The target was a DUF1653 domain-containing protein: MSLQRGIYQHYKGNLYQVFSVAKHSETEEELVVYQCLYGDYSTWVRPLEMFTETLKMADGSIVPRFKLIQST

The starting binder was an antibody Fv, its heavy (H:) and light (L:) chains each numbered sequentially: VH: EVQLVQSGAEVKKPGASVKVSCKASGYTITKDDLHWVRQAPGQGLEWIGGILADDGQTIYRRKFQGRVTMTADTSTSTVYMELSSLRSEDTAVYYCARDRNTEEFYWGQGTLVTVSS VL: DVQVTQSPSSLSASVGDRVTITCRSSQSVLYYENIYLLSWYLHKPGKAPQLLIYEASYRASGVPDRFSGSGSGTDFTLTISSLQPEDFATYYCMQLYNSEYTFGQGTKVEIK

Folding the sequences together gives this model.
Amino acid sequence: MSLQRGIYQHYKGNLYQVFSVAKHSETEEELVVYQCLYGDYSTWVRPLEMFTETLKMADGSIVPRFKLIQST
Amino acid sequence: EVQLVQSGAEVKKPGASVKVSCKASGYTITKDDLHWVRQAPGQGLEWIGGILADDGQTIYRRKFQGRVTMTADTSTSTVYMELSSLRSEDTAVYYCARDRNTEEFYWGQGTLVTVSS
Amino acid sequence: DVQVTQSPSSLSASVGDRVTITCRSSQSVLYYENIYLLSWYLHKPGKAPQLLIYEASYRASGVPDRFSGSGSGTDFTLTISSLQPEDFATYYCMQLYNSEYTFGQGTKVEIK
């Protein structure tokens, strides 16, 4: 399953541009390729499983760790 | 049980730097955000900055940008805060704190840094 | 920068009194639909701060029922329904906004 390309917001507020999901050539692990839209604006990879992780808030609601706020 | 143990008190002159350490036990330091908060004498609590667990990046309060560096050494489960170009108003107790995803800070014991001529 | 202002700056009270402390932020703390990332801490000299309330209204583990939090938007309240001897301390609200934390200036609760 591919991840929607766009601007995501971490639950603590920082913004990220997701470019794609890549596959590690040796392990075949799926990695989200994204750029921090703060600080040094560096580009990173994060395992897809970890990027799509959810949080349980105090009211019991399940929220994404990174929420899509704008497709690109 | 998670414990954060900080380095001992420091006395510094204006213009010097200080590096305070914070050693974690009972967990891996890359799992929670790590923050530094200070309290100057007679003043309230002031957030300085932190290291984000998700990507290891630092965020600093604007007034400290350029004077503060926060680092982590995962092999020793220790985080550091270095504050340079010290002034007398930097005299404070400095706390490290572990931030769980639910805004629950677990605090170290504090480190007194005194800046005087 | 976000400004967070507590009121009052100090108060004197007796054991058994109801105490109300307010916290106002220059920026709405709503982060995700209906979730306010504002917390309340108790701080005594020589000790690390202690979390009382998180997400505006939820008590942290082990915090007595006499502590309650309320509010929304930019205005938040900590209430101590019946003040106990161990509650004389300084109280801080803390807001999370855009990965930065801001404390209020504190409210000192003193014995009358």

Every structure and every effect on binding described here was computed, not measured.

## Trial 1: H:D99I/L:Y58R

H:Asp99 in CDR-H3 became isoleucine, and L:Tyr58 in CDR-L2 became arginine. Neither had assignable contacts, because the starting design could not be placed reliably on the target. When the pair was introduced, the predicted complex was weaker. Its placement was also uncertain, so no contact explained the loss, and the starting sequence remained the working design.

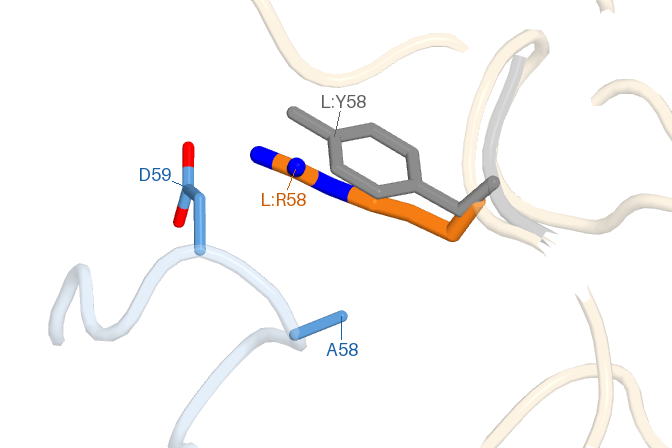
L:Y58R is shown with target Ala58 and Asp59, the old side chain in gray, the new one in orange and the target residues in blue. Each close-up shows one of several predicted models, with close polar atoms joined by dashes; some don't hold up in repeat predictions, and the text doesn't count them.

## Trial 2: L:Y32L/L:Y58R

L:Y58R was next paired with leucine in place of L:Tyr32 in CDR-L1, whose contacts were also unknown. The substitutions left the Fv a weaker predicted binder and were dropped. There was still no dependable pose, and although both trials shared L:Arg58, neither isolated its effect.

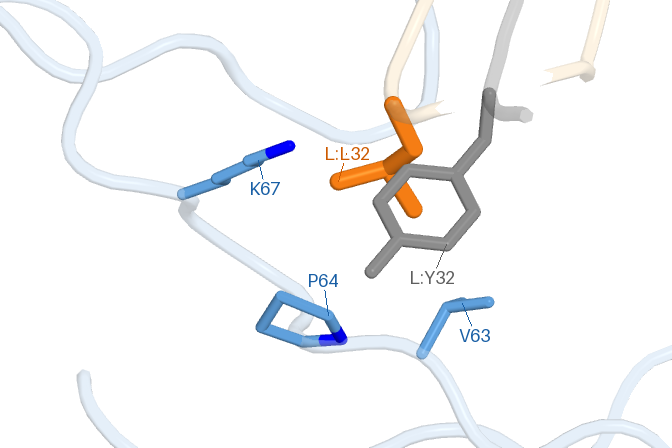
L:Y32L is shown with target Val63, Pro64 and Lys67.

## Trial 3: L:I35V/L:N98L

L:Ile35 in CDR-L1 was shortened to valine, and polar L:Asn98 in CDR-L3 became leucine, again without known partners. Carrying both, the binder was about level with the working design in predicted binding. How it sat on the target remained unresolved, and neither substitution was kept.

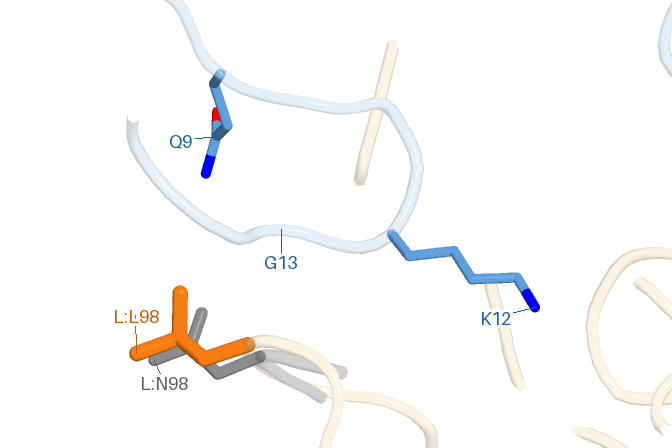
L:N98L is shown with target Gln9, Lys12 and Gly13.

## Trial 4: H:D99E

H:Asp99, still without an assigned partner, became glutamate, which has the same charge and one more methylene. Following H:D99E, the complex showed improved predicted binding, and this variant became the working design.

A credible pose now emerged, with H:Glu99 forming a salt bridge to target Lys12. The longer side chain probably brought the carboxylate within reach of the lysine. The isoleucine of trial 1 could not have offered this pairing.

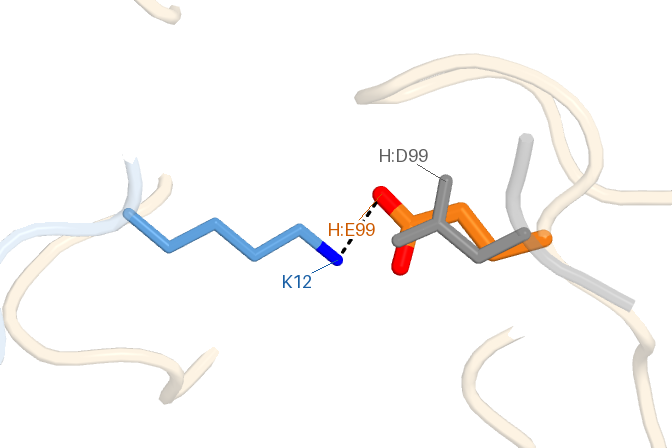
H:D99E is shown with target Lys12.

## Trial 5: H:D55I

H:Asp55 in CDR-H2, hydrogen-bonded to target Tyr16 and Tyr38, was replaced by isoleucine. The computed result was essentially no change in binding, and the working design stood.

H:Ile55 rested against target His10 and Tyr16, and L:Tyr101 gained a hydrogen bond to target Lys12. Meanwhile H:Asp54, H:Gln57 and H:Ile59 lost contacts with target Arg46, Ser42 and Tyr38, respectively. Gains and losses plausibly cancelled.

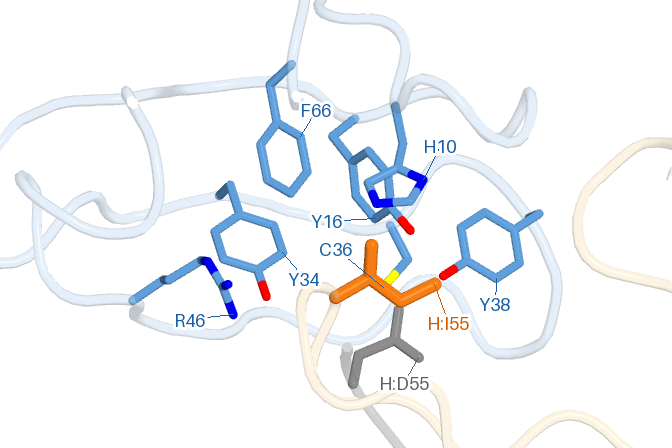
H:D55I is shown with target residues including His10, Tyr16 and Tyr38.

## Trial 6: L:E33F

L:Glu33 in CDR-L1, which had no lasting contact with the target, became phenylalanine. Per the model, L:E33F probably enhanced recognition of the target, and it joined the working design.

The ring lay against target Val63, Pro64 and Lys67. The loop's other contacts shifted too: L:Leu30 met target Lys12 and Gly13, and L:Tyr32 met target Tyr11, while L:Tyr31 let go of target His10, Tyr11 and Pro64. Valine, proline and the hydrocarbon stem of lysine offer a nonpolar surface, which likely suited a ring better than a carboxylate.

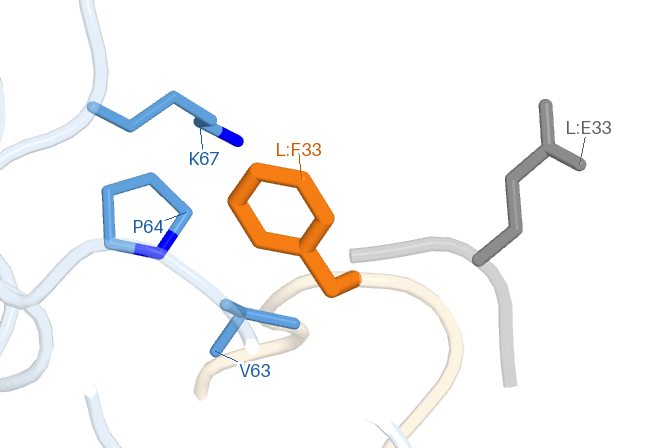
L:E33F is shown with target Val63, Pro64 and Lys67, the old binder superimposed on the new pose.

## Trial 7: H:T102S/L:F33R

H:Thr102 in CDR-H3, which touched target Tyr11, became serine, while L:Phe33, on target Val63, Pro64 and Lys67, became arginine. When these were introduced, the modelled complex was weaker, and both were discarded.

Neither new residue held a stable contact. L:Leu30 and L:Tyr32 lost the packing gained in trial 6, although L:Tyr31 returned to target Tyr11 and L:Tyr101 bonded to target Lys12. Lost nonpolar contact was the likely cause, but the shares of the threonine methyl and the phenyl ring could not be separated.

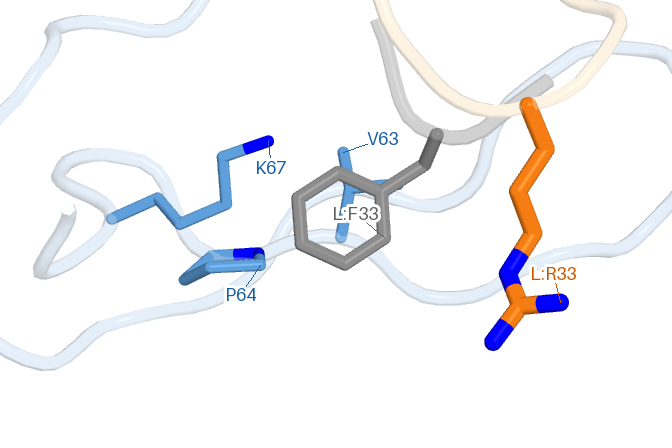
L:F33R is shown with target Val63, Pro64 and Lys67.

## Trial 8: H:D55G

Glycine replaced H:Asp55, removing the side chain that bonded to target Tyr16 and Tyr38. This left the Fv an about equally good predicted binder, and it was not adopted. H:Gly55 only grazed target Tyr34, Trp44 and Arg46, and H:Asp54 lost a backbone hydrogen bond to that arginine. As in trial 5, the bonds of H:Asp55 seemed to add little, perhaps because water could satisfy the same groups.

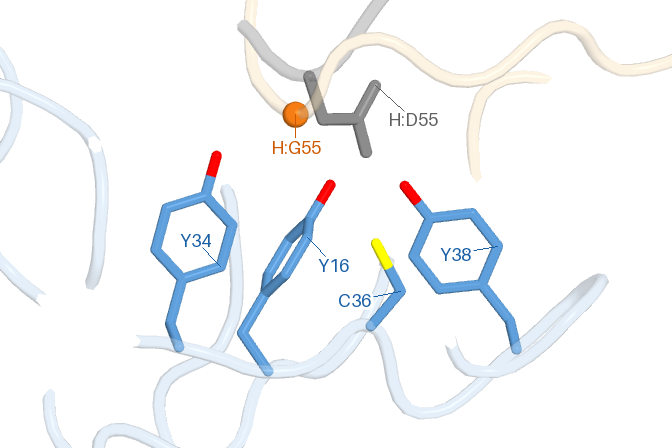
H:D55G is shown with target Tyr16, Tyr34, Cys36 and Tyr38.

## Trial 9: L:E55L

L:Glu55 in CDR-L2, which lay against target Ala58 and hydrogen-bonded to its backbone, became leucine. Carrying L:E55L, the binder was severely impaired in predicted binding, so the working design kept its glutamate.

The variant could no longer be placed with confidence. A leucine side chain cannot accept a hydrogen bond, which suggested that the link to the target backbone had anchored the pose.

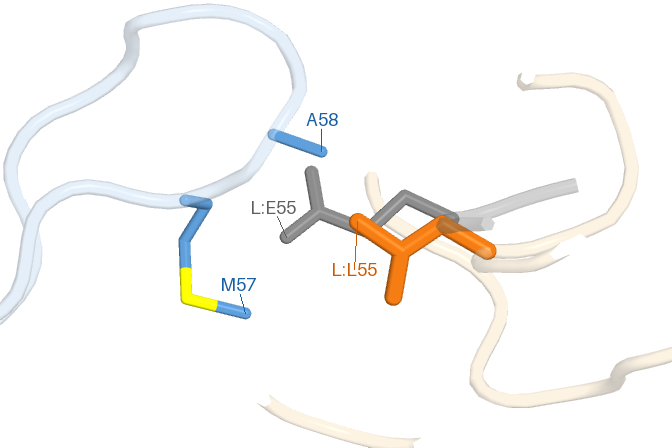
L:E55L is shown with target Met57 and Ala58.

## Trial 10: L:Y58F

L:Tyr58, resting on target Ala58 and Asp59, became phenylalanine. Following this substitution, the complex showed practically unchanged predicted binding, and tyrosine was retained. L:Phe58 touched the same two residues, so the contact apparently depended on the ring and had little need of the hydroxyl.

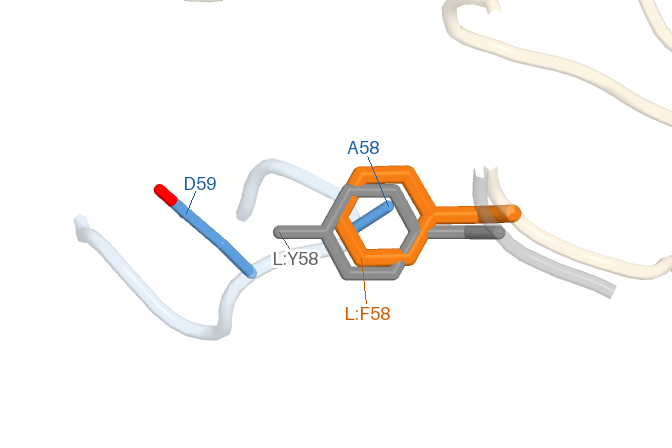
L:Y58F is shown with target Ala58 and Asp59.

## Trial 11: L:Y32L

L:Y32L was now tried alone. L:Tyr32 packed against target Tyr11, Val63 and Lys67 and hydrogen-bonded to the backbone of target Pro64. With leucine in its place, the predicted result was a loss of binding, and the substitution was rejected.

L:Leu32 touched target Gln9 instead. L:Leu30 came away from target Lys12 and Gly13, and L:Ile35 from target Asp59. Hydrophobicity alone seemed insufficient: tyrosine's reach, flat ring and hydroxyl probably helped seat the whole loop.

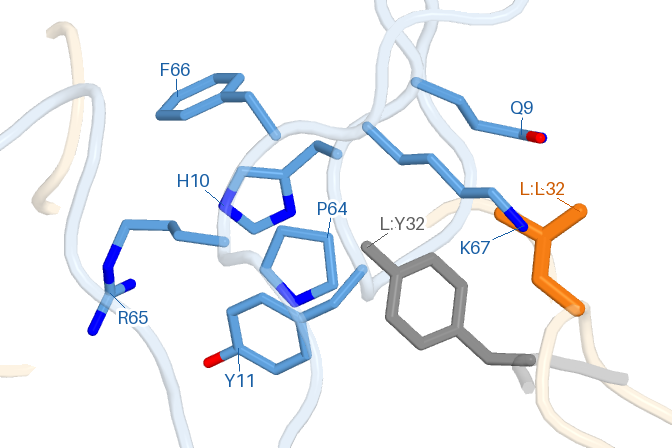
L:Y32L is shown with target residues including Gln9, Tyr11, Pro64 and Lys67.

## Trial 12: H:D33E/L:L30V

H:Asp33 in CDR-H1, salt-bridged to target Lys12, became glutamate, and L:Leu30, against target Lys12 and Gly13, became valine. Per the model, the pair probably impaired recognition of the target, and it was set aside.

H:Glu33 kept the salt bridge, but L:Val30 reached only target Gly13. H:Asp55 lost its hydrogen bonds, and H:Gln57 shifted its packing from target Tyr38 to Trp44. The longer acid may have displaced the heavy chain, or the shorter valine may have covered the lysine less well. The trial could not distinguish these explanations.

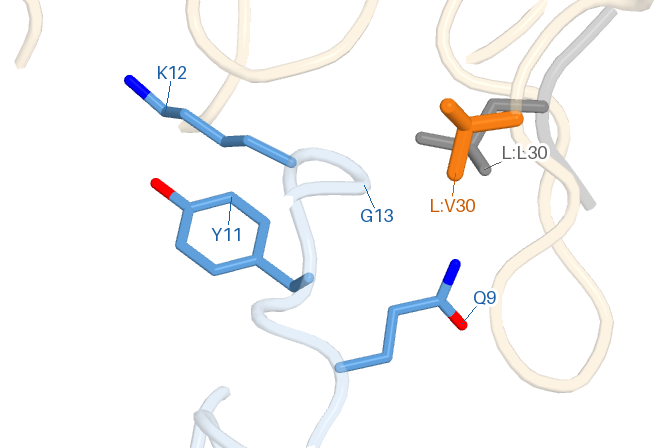
L:L30V is shown with target Gln9, Tyr11, Lys12 and Gly13.

## Trial 13: H:L52H/L:Y32K

H:Leu52 in CDR-H2, which only brushed target Tyr38, became histidine. L:Tyr32, engaged with target Tyr11, Val63, Pro64 and Lys67, became lysine. When both were introduced, the computed complex was weaker, and the working design stood.

H:His52 made marginal contact with target Arg46, as did L:Lys32 with target Gln9. L:Leu30 and L:Ile35 lost the same contacts as in trial 11. That repetition pointed to the missing tyrosine, though the histidine may have contributed.

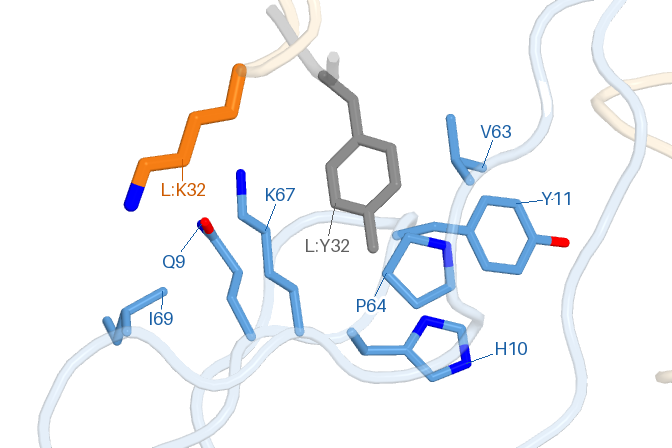
L:Y32K is shown with target residues including Gln9, Tyr11, Val63, Pro64 and Lys67.

## Trial 14: H:D55I/L:Y54K

H:Asp55, bonded to target Tyr16 and Tyr38, again became isoleucine, while the framework residue L:Tyr54, against target Ala58, became lysine. The pair left the Fv a stronger predicted binder and entered the working design.

H:Ile55 packed against target His10, whereas L:Lys54 only skimmed target Ala58. L:Asn98 gained a backbone hydrogen bond to target Asn14. H:Asp54 lost its packing against target Arg46, and H:Gln57 its hydrogen bond to target Asp40.

These contacts did not clearly explain the gain. H:D55I alone had been neutral in an earlier design, hinting at a role for the lysine, perhaps through attraction to target Asp59, but L:Y54K was never tested alone.

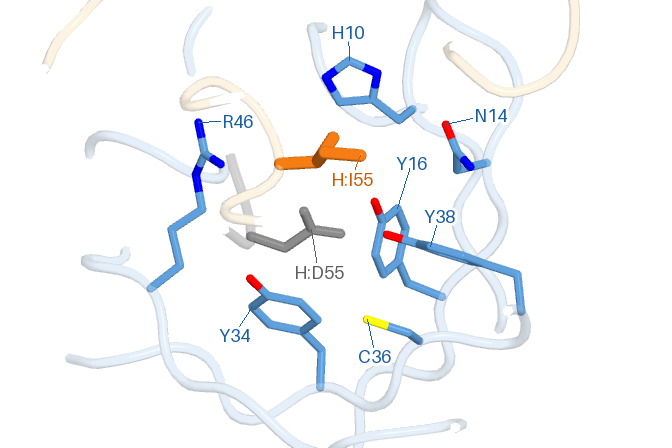
H:D55I is shown with target residues including His10, Asn14, Tyr16 and Tyr38.

## Trial 15: H:G56H/L:I35V

H:Gly56 in CDR-H2, scarcely in contact with target Trp44, became histidine, and L:Ile35, against target Met57, became valine. Carrying both, the binder was improved in predicted binding over the working design, and both were kept.

H:His56 settled against target Trp44, while L:Val35 only lightly touched target Met57 and Asp59. Hydrogen bonds from H:Thr102 to target Tyr11 and from L:Asn98 to target Asn14 were lost. Packing a ring against the tryptophan was a plausible benefit, but neither substitution was isolated.

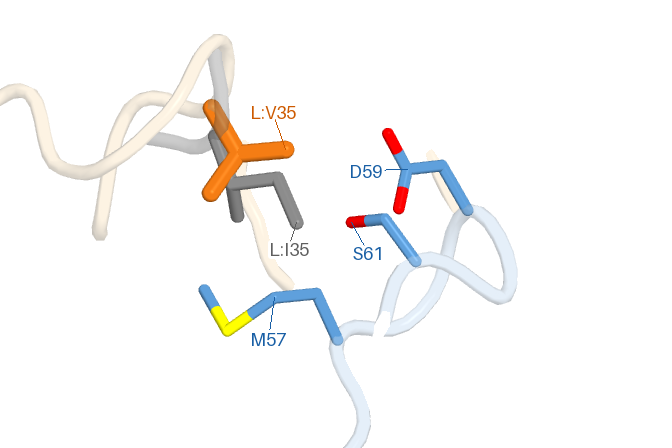
L:I35V is shown with target Met57, Asp59 and Ser61.

## The resulting design

The best design combined H:D55I/H:G56H/H:D99E with L:E33F/L:I35V/L:Y54K: VH: EVQLVQSGAEVKKPGASVKVSCKASGYTITKDDLHWVRQAPGQGLEWIGGILADIHQTIYRRKFQGRVTMTADTSTSTVYMELSSLRSEDTAVYYCARERNTEEFYWGQGTLVTVSS VL: DVQVTQSPSSLSASVGDRVTITCRSSQSVLYYFNVYLLSWYLHKPGKAPQLLIKEASYRASGVPDRFSGSGSGTDFTLTISSLQPEDFATYYCMQLYNSEYTFGQGTKVEIK

It was predicted to bind far better than the starting Fv, and its interface was modelled with moderate confidence.

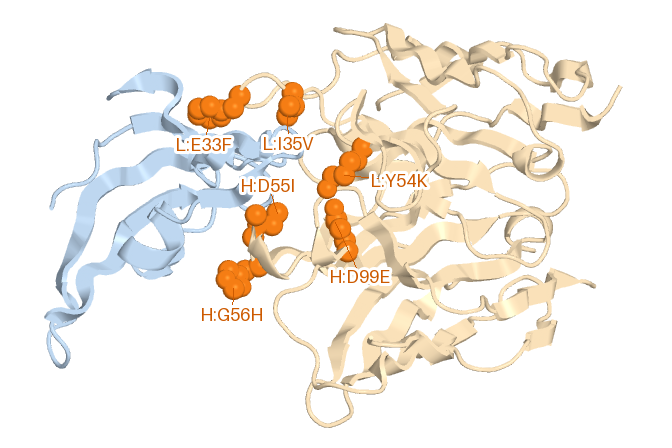
The whole final complex is shown with the target in pale blue, the binder in pale orange and the side chains that differ from the start as orange spheres.

The predictions favored a binder that surrounded target Lys12. Aspartate at H:33 and glutamate at H:99 paired with its charge, L:Leu30 and L:Leu96 packed against it, and the backbones of L:Asn98 and L:Ser99 bonded to its backbone. Alongside, H:Thr102 touched target Tyr11.

They also favored aromatic residues facing target Val63, Pro64 and Lys67: tyrosine at L:32, for both packing and hydrogen bonds to the target backbone, and phenylalanine at L:33. At target Ala58, they favored the hydrogen-bonding glutamate at L:55, with either tyrosine or phenylalanine at L:58.

In CDR-H2, H:Asp54 formed salt bridges to target Arg46 and Arg65 but was never varied, while H:55 tolerated very different residues. H:Ile55 with L:Lys54, and H:His56 with L:Val35, were supported as improvements only in pairs.

The predictions argued most strongly against leucine at L:55, and also against giving up the rings at L:32 and L:33. More tentatively, since the evidence came from paired substitutions, they disfavored arginine at L:58 and disturbing the residues already fitted around target Lys12.